The target is the flagellar biosynthesis repressor FlbT from Oceanibaculum.

Target sequence: MTDEFKTVPLRPGQKLVVNGVVVRMGPDGQSLELDLKTPVLTEDELMNEDEATTPAKRIYFLLLVMYLDASSFDATYLPFMDRMIELLQATTIKEVRENLRIIMQCVDSGRLHEALQACRALVLFEKEVLSLAESSSGAARAG

Starting minibinder: SREEAEEFIDFVMRAFARFLDEEEARALRAYLREEGFRPGMDPETAERLRRFIMALAREKAEARR

Predicted starting complex, target first:
């Protein structure tokens, strides 16, 4: 296997069809234009299932599945809500509850990419909390 | 705390609105209030109520297919 990607040159304004979706090169040749309902993420927004090891990351992964594959929405929504309710019941932090409420508002409105961004804030919050915990205990362990 | 419980119940009711009619929603809300459904409640009871909510939602979702 010599190539893992195909190269398709595009001129500004030129359209192509990718897996049934129309994509257009922007007028400046530096961006792609997609139908507003077409899911798109950058690489840094992706998460593998095996990385989803914390409450916020599990919610994020389920949102990712619902966003990227509309046909999976109904099957994934219930596990998503299960994890949402579980975290909402367990947390004592008002900021976490507010973020979960925002996530739900976005999902209810069909704004799944926005829900992902709101959930990313929870993932970053978890990382910050874990980082603080490591700092307070790190003196006892070699790095 | 009563405000926190109502916000939590409202969250759940919003999440399942797509599966329930008005009468079912009213009944579920009344049930959750009666059980004291709230953030930080007894973990065993919280899990039991969560499983009940999810089982109800799954049943209603399957019936609409």
């Amino acid at each position: 296997m010599t190539d893992e990607f195909k190269t398709v040159p595009l001129r500004p304004g030129q359209k192509l069809v990718v897996n049934g979706v129309v994509v257009r090169m922007g007028p400046d040749g530096q961006s792609l234009e997609l139908d507003l309902k077409t899911p798109v993420l950058t690489e840094d927004e992706l998460m593998n299932e095996d990385e989803a090891t914390t409450p916020a990351k599990r919610i994020y992964f389920l949102l990712l599945v619902m966003y990227l594959d509309a046909s999976s929405f109904d099957a994934t929504y219930l596990p998503f809500m299960d994890r949402m309710i579980e975290l909402l019941q367990a947390t004592t932090i008002k900021e976490v509850r507010e973020n979960l409420r925002i996530i739900m508002q976005c999902v209810d409105s069909g704004r799944l990419h926005e829900a992902l961004q709101a959930c990313r804030a929870l993932v970053l919050f978890e990382k910050e909390v874990l980082s603080l915990a490591e700092s307070s205990s790190g003196a006892a362990r070699a790095g | 705390s009563r405000e926190e419980a109502e916000e939590f119940i409202d969250f759940v009711m919003r999440a399942f609105a797509r599966f329930l009619d008005e009468e079912e929603a009213r009944a579920l809300r009344a049930y959750l209030r009666e059980e004291g459904f709230r953030p930080g409640m007894d973990p065993e009871t919280a899990e039991r109520l969560r499983r009940f909510i999810m089982a109800l939602a799954r049943e209603k979702a399957e019936a609409r297919r």

All structures and binding changes described here are computed predictions, not measurements.

The first trial is P39L, at a binder loop proline that rests against the target's R97. Think of P39L as a neutral mutation for predicted binding. The leucine reaches target L88 as well as R97, but the neighboring binder G40 loses its backbone hydrogen bond to target Q89. The gains and losses may cancel, and the starting design remains the baseline.

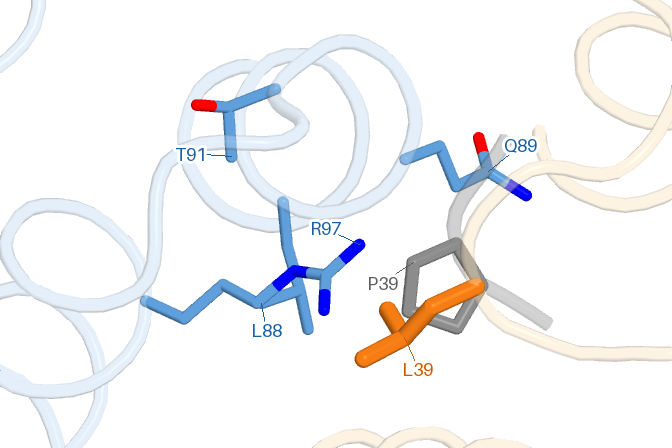
P39L near target L88, Q89 and R97, with the old side chain in gray, the new one in orange and target residues in blue. These views use one predicted model apiece and draw its polar contacts as dashes; some don't hold up in repeat predictions, and the text doesn't count them.

F11I changes a phenylalanine in the binder's first helix that lies against the target's hydrophobic M81, M84, L88, L100 and M104. With this mutation, the binder ends up binding better in the model. Isoleucine touches target L88, R101 and M104, while binder R14 gains contact with target M104 and Q105, and binder A57 with target M81. A smaller hydrophobic side chain may let the surrounding surfaces settle together. F11I joins the baseline.

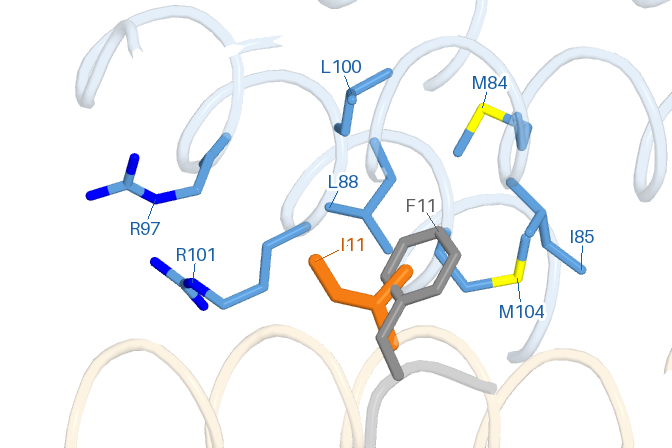
F11I with target M84, L88, L100, R101 and M104.

R14S replaces a first-helix arginine that lies along target M104 and Q105 and forms a salt bridge with D108. This variant's predicted binding is on par with the baseline's. Serine only grazes target Y77, M104 and D108, so the arginine's contacts seem dispensable in this setting. R14 stays.

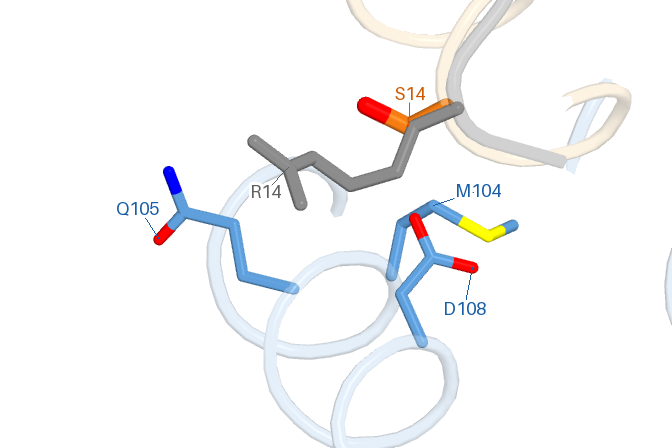
R14S beside target M104, Q105 and D108.

In the binder's third helix, M54R changes a methionine that nestles against target L78, M81 and D82. Introducing M54R sharply lowers the predicted affinity. The variant cannot be placed reliably on the target, so its contacts are unknown. Although arginine could in principle pair with D82, burying a charge against L78 and M81 is probably costly. The mutation is dropped.

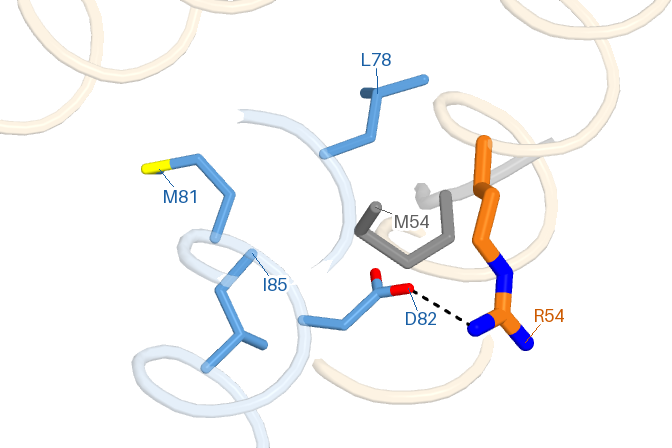
M54R with target L78, M81, D82 and I85.

R18V alters a first-helix arginine that leans on the target's aromatic F73 and Y77. In the model, it renders the binder less sticky toward the target. Valine makes no lasting contact there. The lost packing may matter in this baseline, as may valine's branched shape, which can fit awkwardly in a helix. R18 is kept.

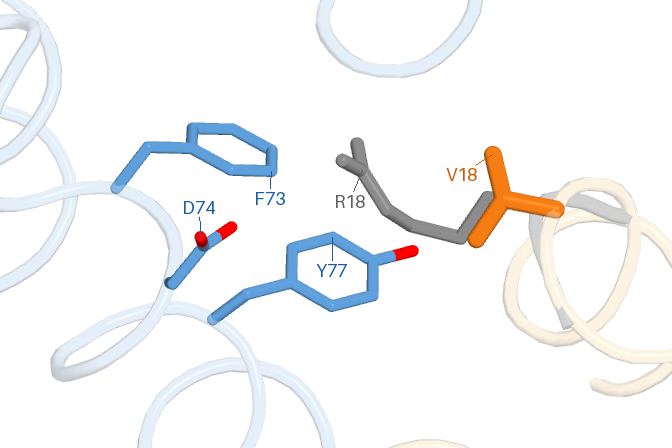
R18V near target F73, D74 and Y77.

M54H returns to the binder methionine that sits against target L78, M81 and D82. After M54H, the binder shows a large predicted loss in affinity relative to the baseline. Again, no dependable bound arrangement emerges. Histidine and arginine differ in shape but are both polar, suggesting that this site needs something like methionine's flexible, nonpolar chain. M54 stays.

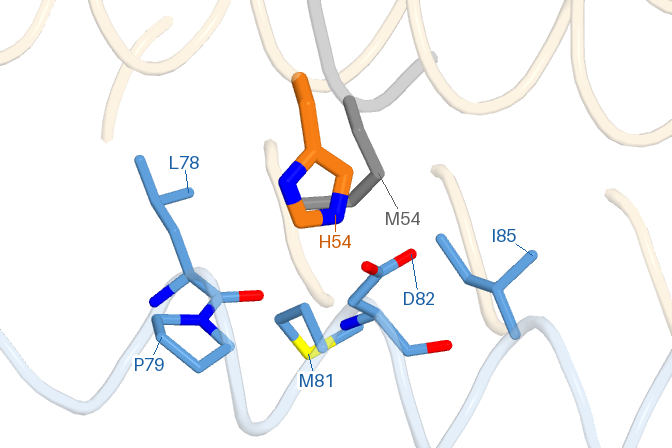
M54H with target L78, M81, D82 and I85.

A17K lengthens a first-helix alanine that only brushes target D108. Think of A17K as an upgrade to predicted binding. The lysine forms a salt bridge with D108, and the likely benefit is that it reaches this acidic residue without disturbing other contacts. A17K joins F11I in the baseline.

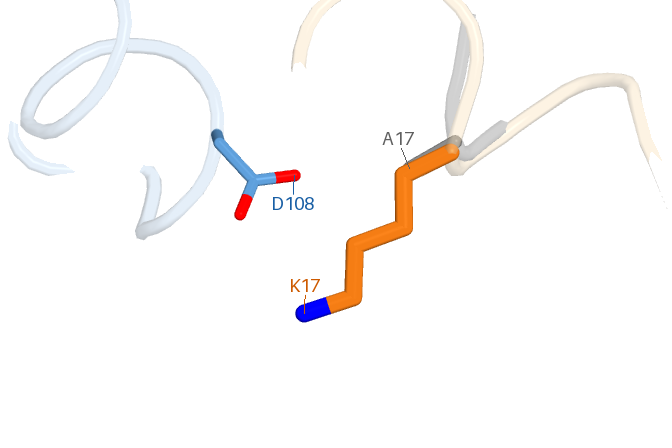
A17K beside target D108.

A15V changes a first-helix alanine that fits against target M81 and M104 and hydrogen bonds through its backbone to Y77. With valine here, the binder ends up binding far worse in the model. Of those partners it keeps only M81, and nearby binder residues R14, F16 and F19 lose touch with target Q105, M81 and Y77, respectively. The extra methyl groups probably wedge a tight part of the interface apart. A15 is retained.

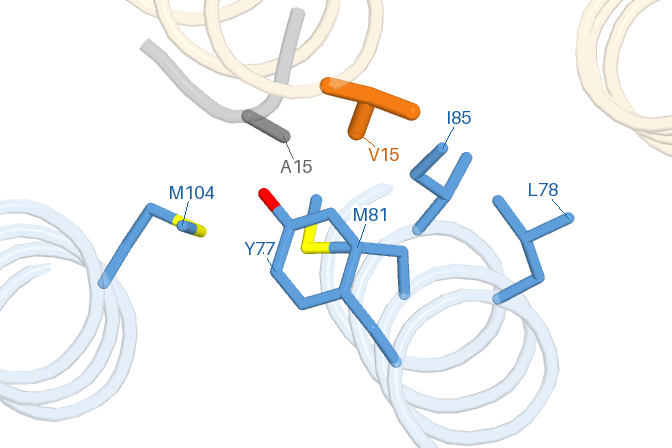
A15V among target Y77, M81 and M104.

R14S is tried again, now with K17 in the binder, removing the arginine that meets target M104, Q105 and D108. This variant's predicted binding is weaker than the baseline's. Serine again just skims target Y77, M104 and D108, but this time binder I53 also loses contact with target I85. That distant loss may reflect a shift in how the binder sits, which could explain the different outcome. The baseline is unchanged.

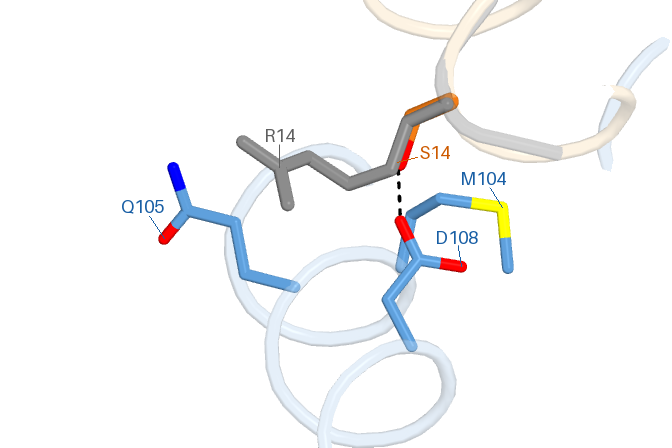
R14S with target M104, Q105 and D108.

F8A trims a first-helix phenylalanine that, in the current baseline, touches target L88 and R97. Introducing F8A raises the predicted affinity. Alanine still meets L88, and new packing appears between binder E4 and target R97, binder I11 and target L100, and binder F37 and target I85. As at binder position 11, removing a bulky ring seems to let other residues fit more closely. F8A is carried forward with F11I and A17K.

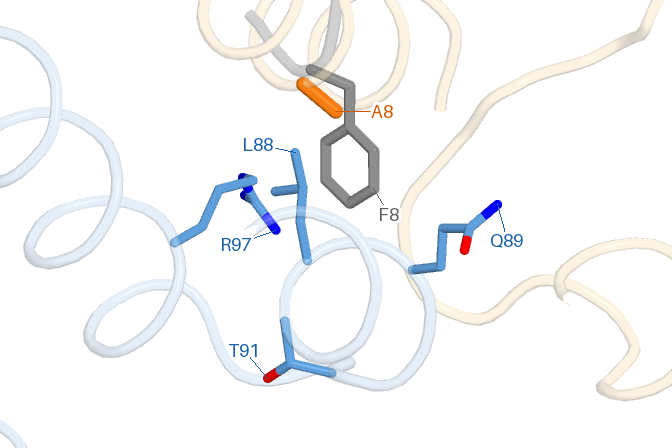
F8A near target L88, Q89 and R97.

R18P puts proline in place of the binder arginine resting on target F73 and Y77. The modelled binder is rendered no more or less sticky. Like valine before it, proline has no stable contact with the target, and it usually strains a helix, so the contacts do not explain why it fares differently. The baseline has changed since the valine trial and may depend less on this position. R18 stays.

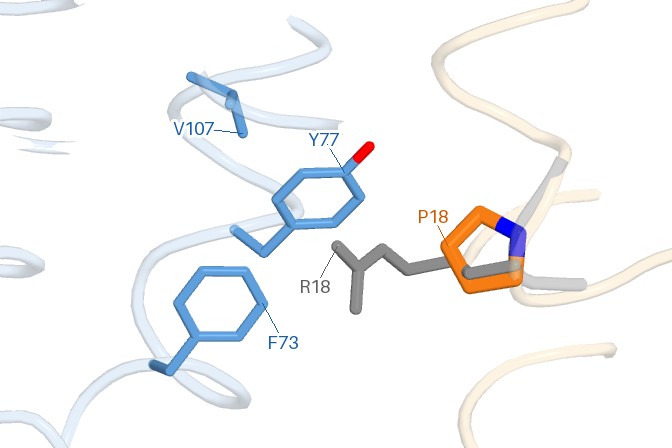
R18P near target F73, Y77 and V107.

E4Q removes the charge from a glutamate early in the binder's first helix that lies against target R97 and forms a salt bridge with it. After E4Q, predicted affinity is level with the baseline's. Glutamine keeps the packing, but the salt bridges from both binder positions 4 and 7 to R97 disappear. These pairs may add little because water competes for the charged groups. The mutation is not kept.

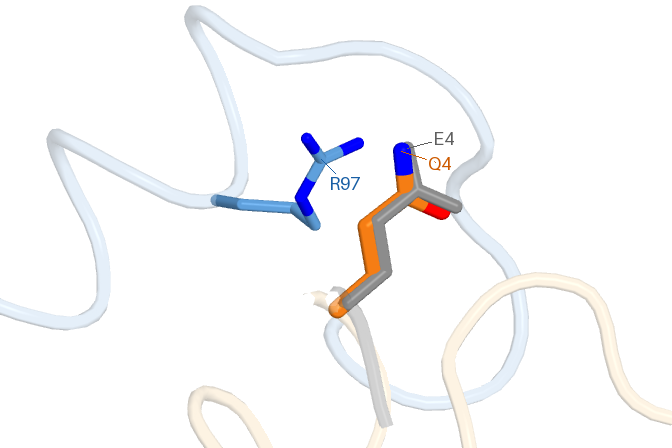
E4Q beside target R97.

R65E reverses the charge of the binder's C-terminal residue, which makes only glancing contact with target D74. Think of R65E as neutral for computed binding. The glutamate finds no consistent partner, and this tail is probably too peripheral for its charge to matter. The baseline stands.

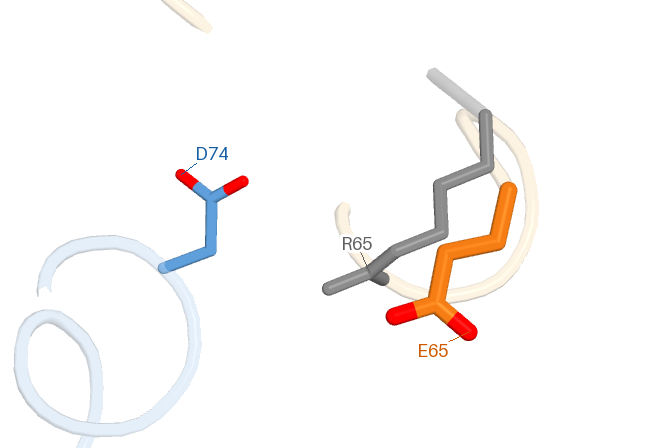
R65E near target D74.

R14S now comes up in the baseline carrying F8A, where the arginine still contacts target M104, Q105 and D108. The binder ends up binding about as well as before in the model. Serine hardly reaches M104 and D108, and nothing is lost elsewhere. This fits the idea that the cost of removing the arginine depends on whether the rest of the interface holds its place. R14 remains.

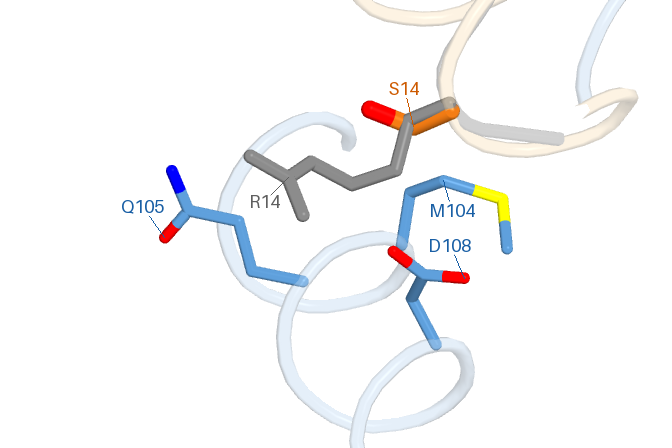
R14S alongside target M104, Q105 and D108.

R50K changes a third-helix arginine that forms salt bridges with target D82 and E86, presses against I85 and sits near the positively charged R83. This variant's predicted binding matches the baseline's. Lysine touches target D82, I85 and E86, keeps only the D82 salt bridge and no longer brings its charge close to R83. Less repulsion may offset the lost attraction. R50 is retained.

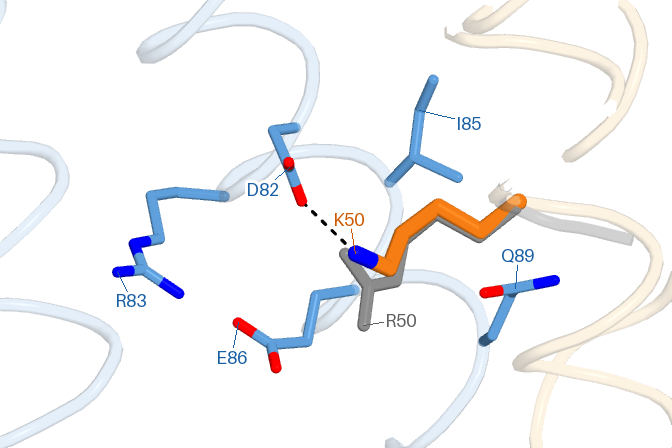
R50K with target D82, R83, I85 and E86.

R14M puts a long, uncharged side chain in place of the binder arginine that spans target M104, Q105 and D108. Introducing R14M keeps the predicted affinity about the same. Methionine gives up the D108 salt bridge and lies against target R101, M104 and Q105. Packing plausibly stands in for the charge pair, and the baseline does not change.

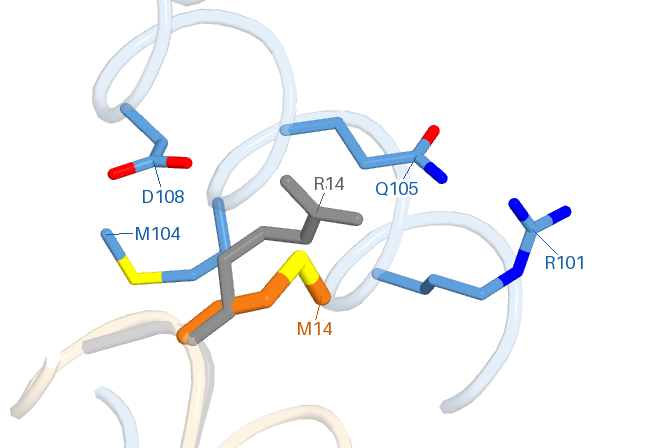
R14M with target R101, M104, Q105 and D108.

The best design overall carries F8A, F11I and A17K. It is predicted to bind far better than the start, and its interface is modelled with confidence.

Final sequence: SREEAEEAIDIVMRAFKRFLDEEEARALRAYLREEGFRPGMDPETAERLRRFIMALAREKAEARR

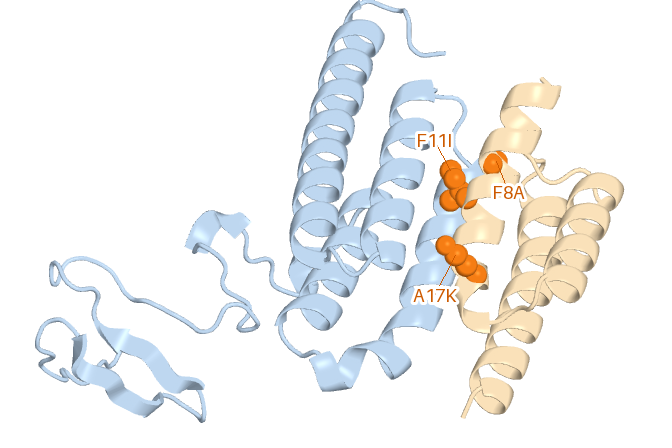
The final complex, with the target in pale blue, the binder in pale orange and the side chains changed by F8A, F11I and A17K as orange spheres.

For FlbT, the predictions favor a close, largely nonpolar fit along the target's L78, M81, I85, L88, L100 and M104. On the binder's first helix, that means modest side chains: alanine at 8 and isoleucine at 11 in preference to phenylalanine, and alanine at 15, where even valine appears too large. On the third helix, they favor methionine at 54 and strongly disfavor polar arginine or histidine. Binder F16, F19 and F37 also cover this surface, and the binder's loop backbone hydrogen bonds to target Q89 and T91, though no trial isolates their contributions.

Around that core, the predictions favor lysine at binder position 17 to pair with target D108. Binder position 50 accepts either arginine or lysine, and the charges at 4 and 65 seem to matter little. Binder positions 14 and 18 tolerate some changes, but shortening either can cost predicted affinity, so a long side chain is the safer choice. Above all, the predictions argue against added bulk at binder position 15 and polarity at 54.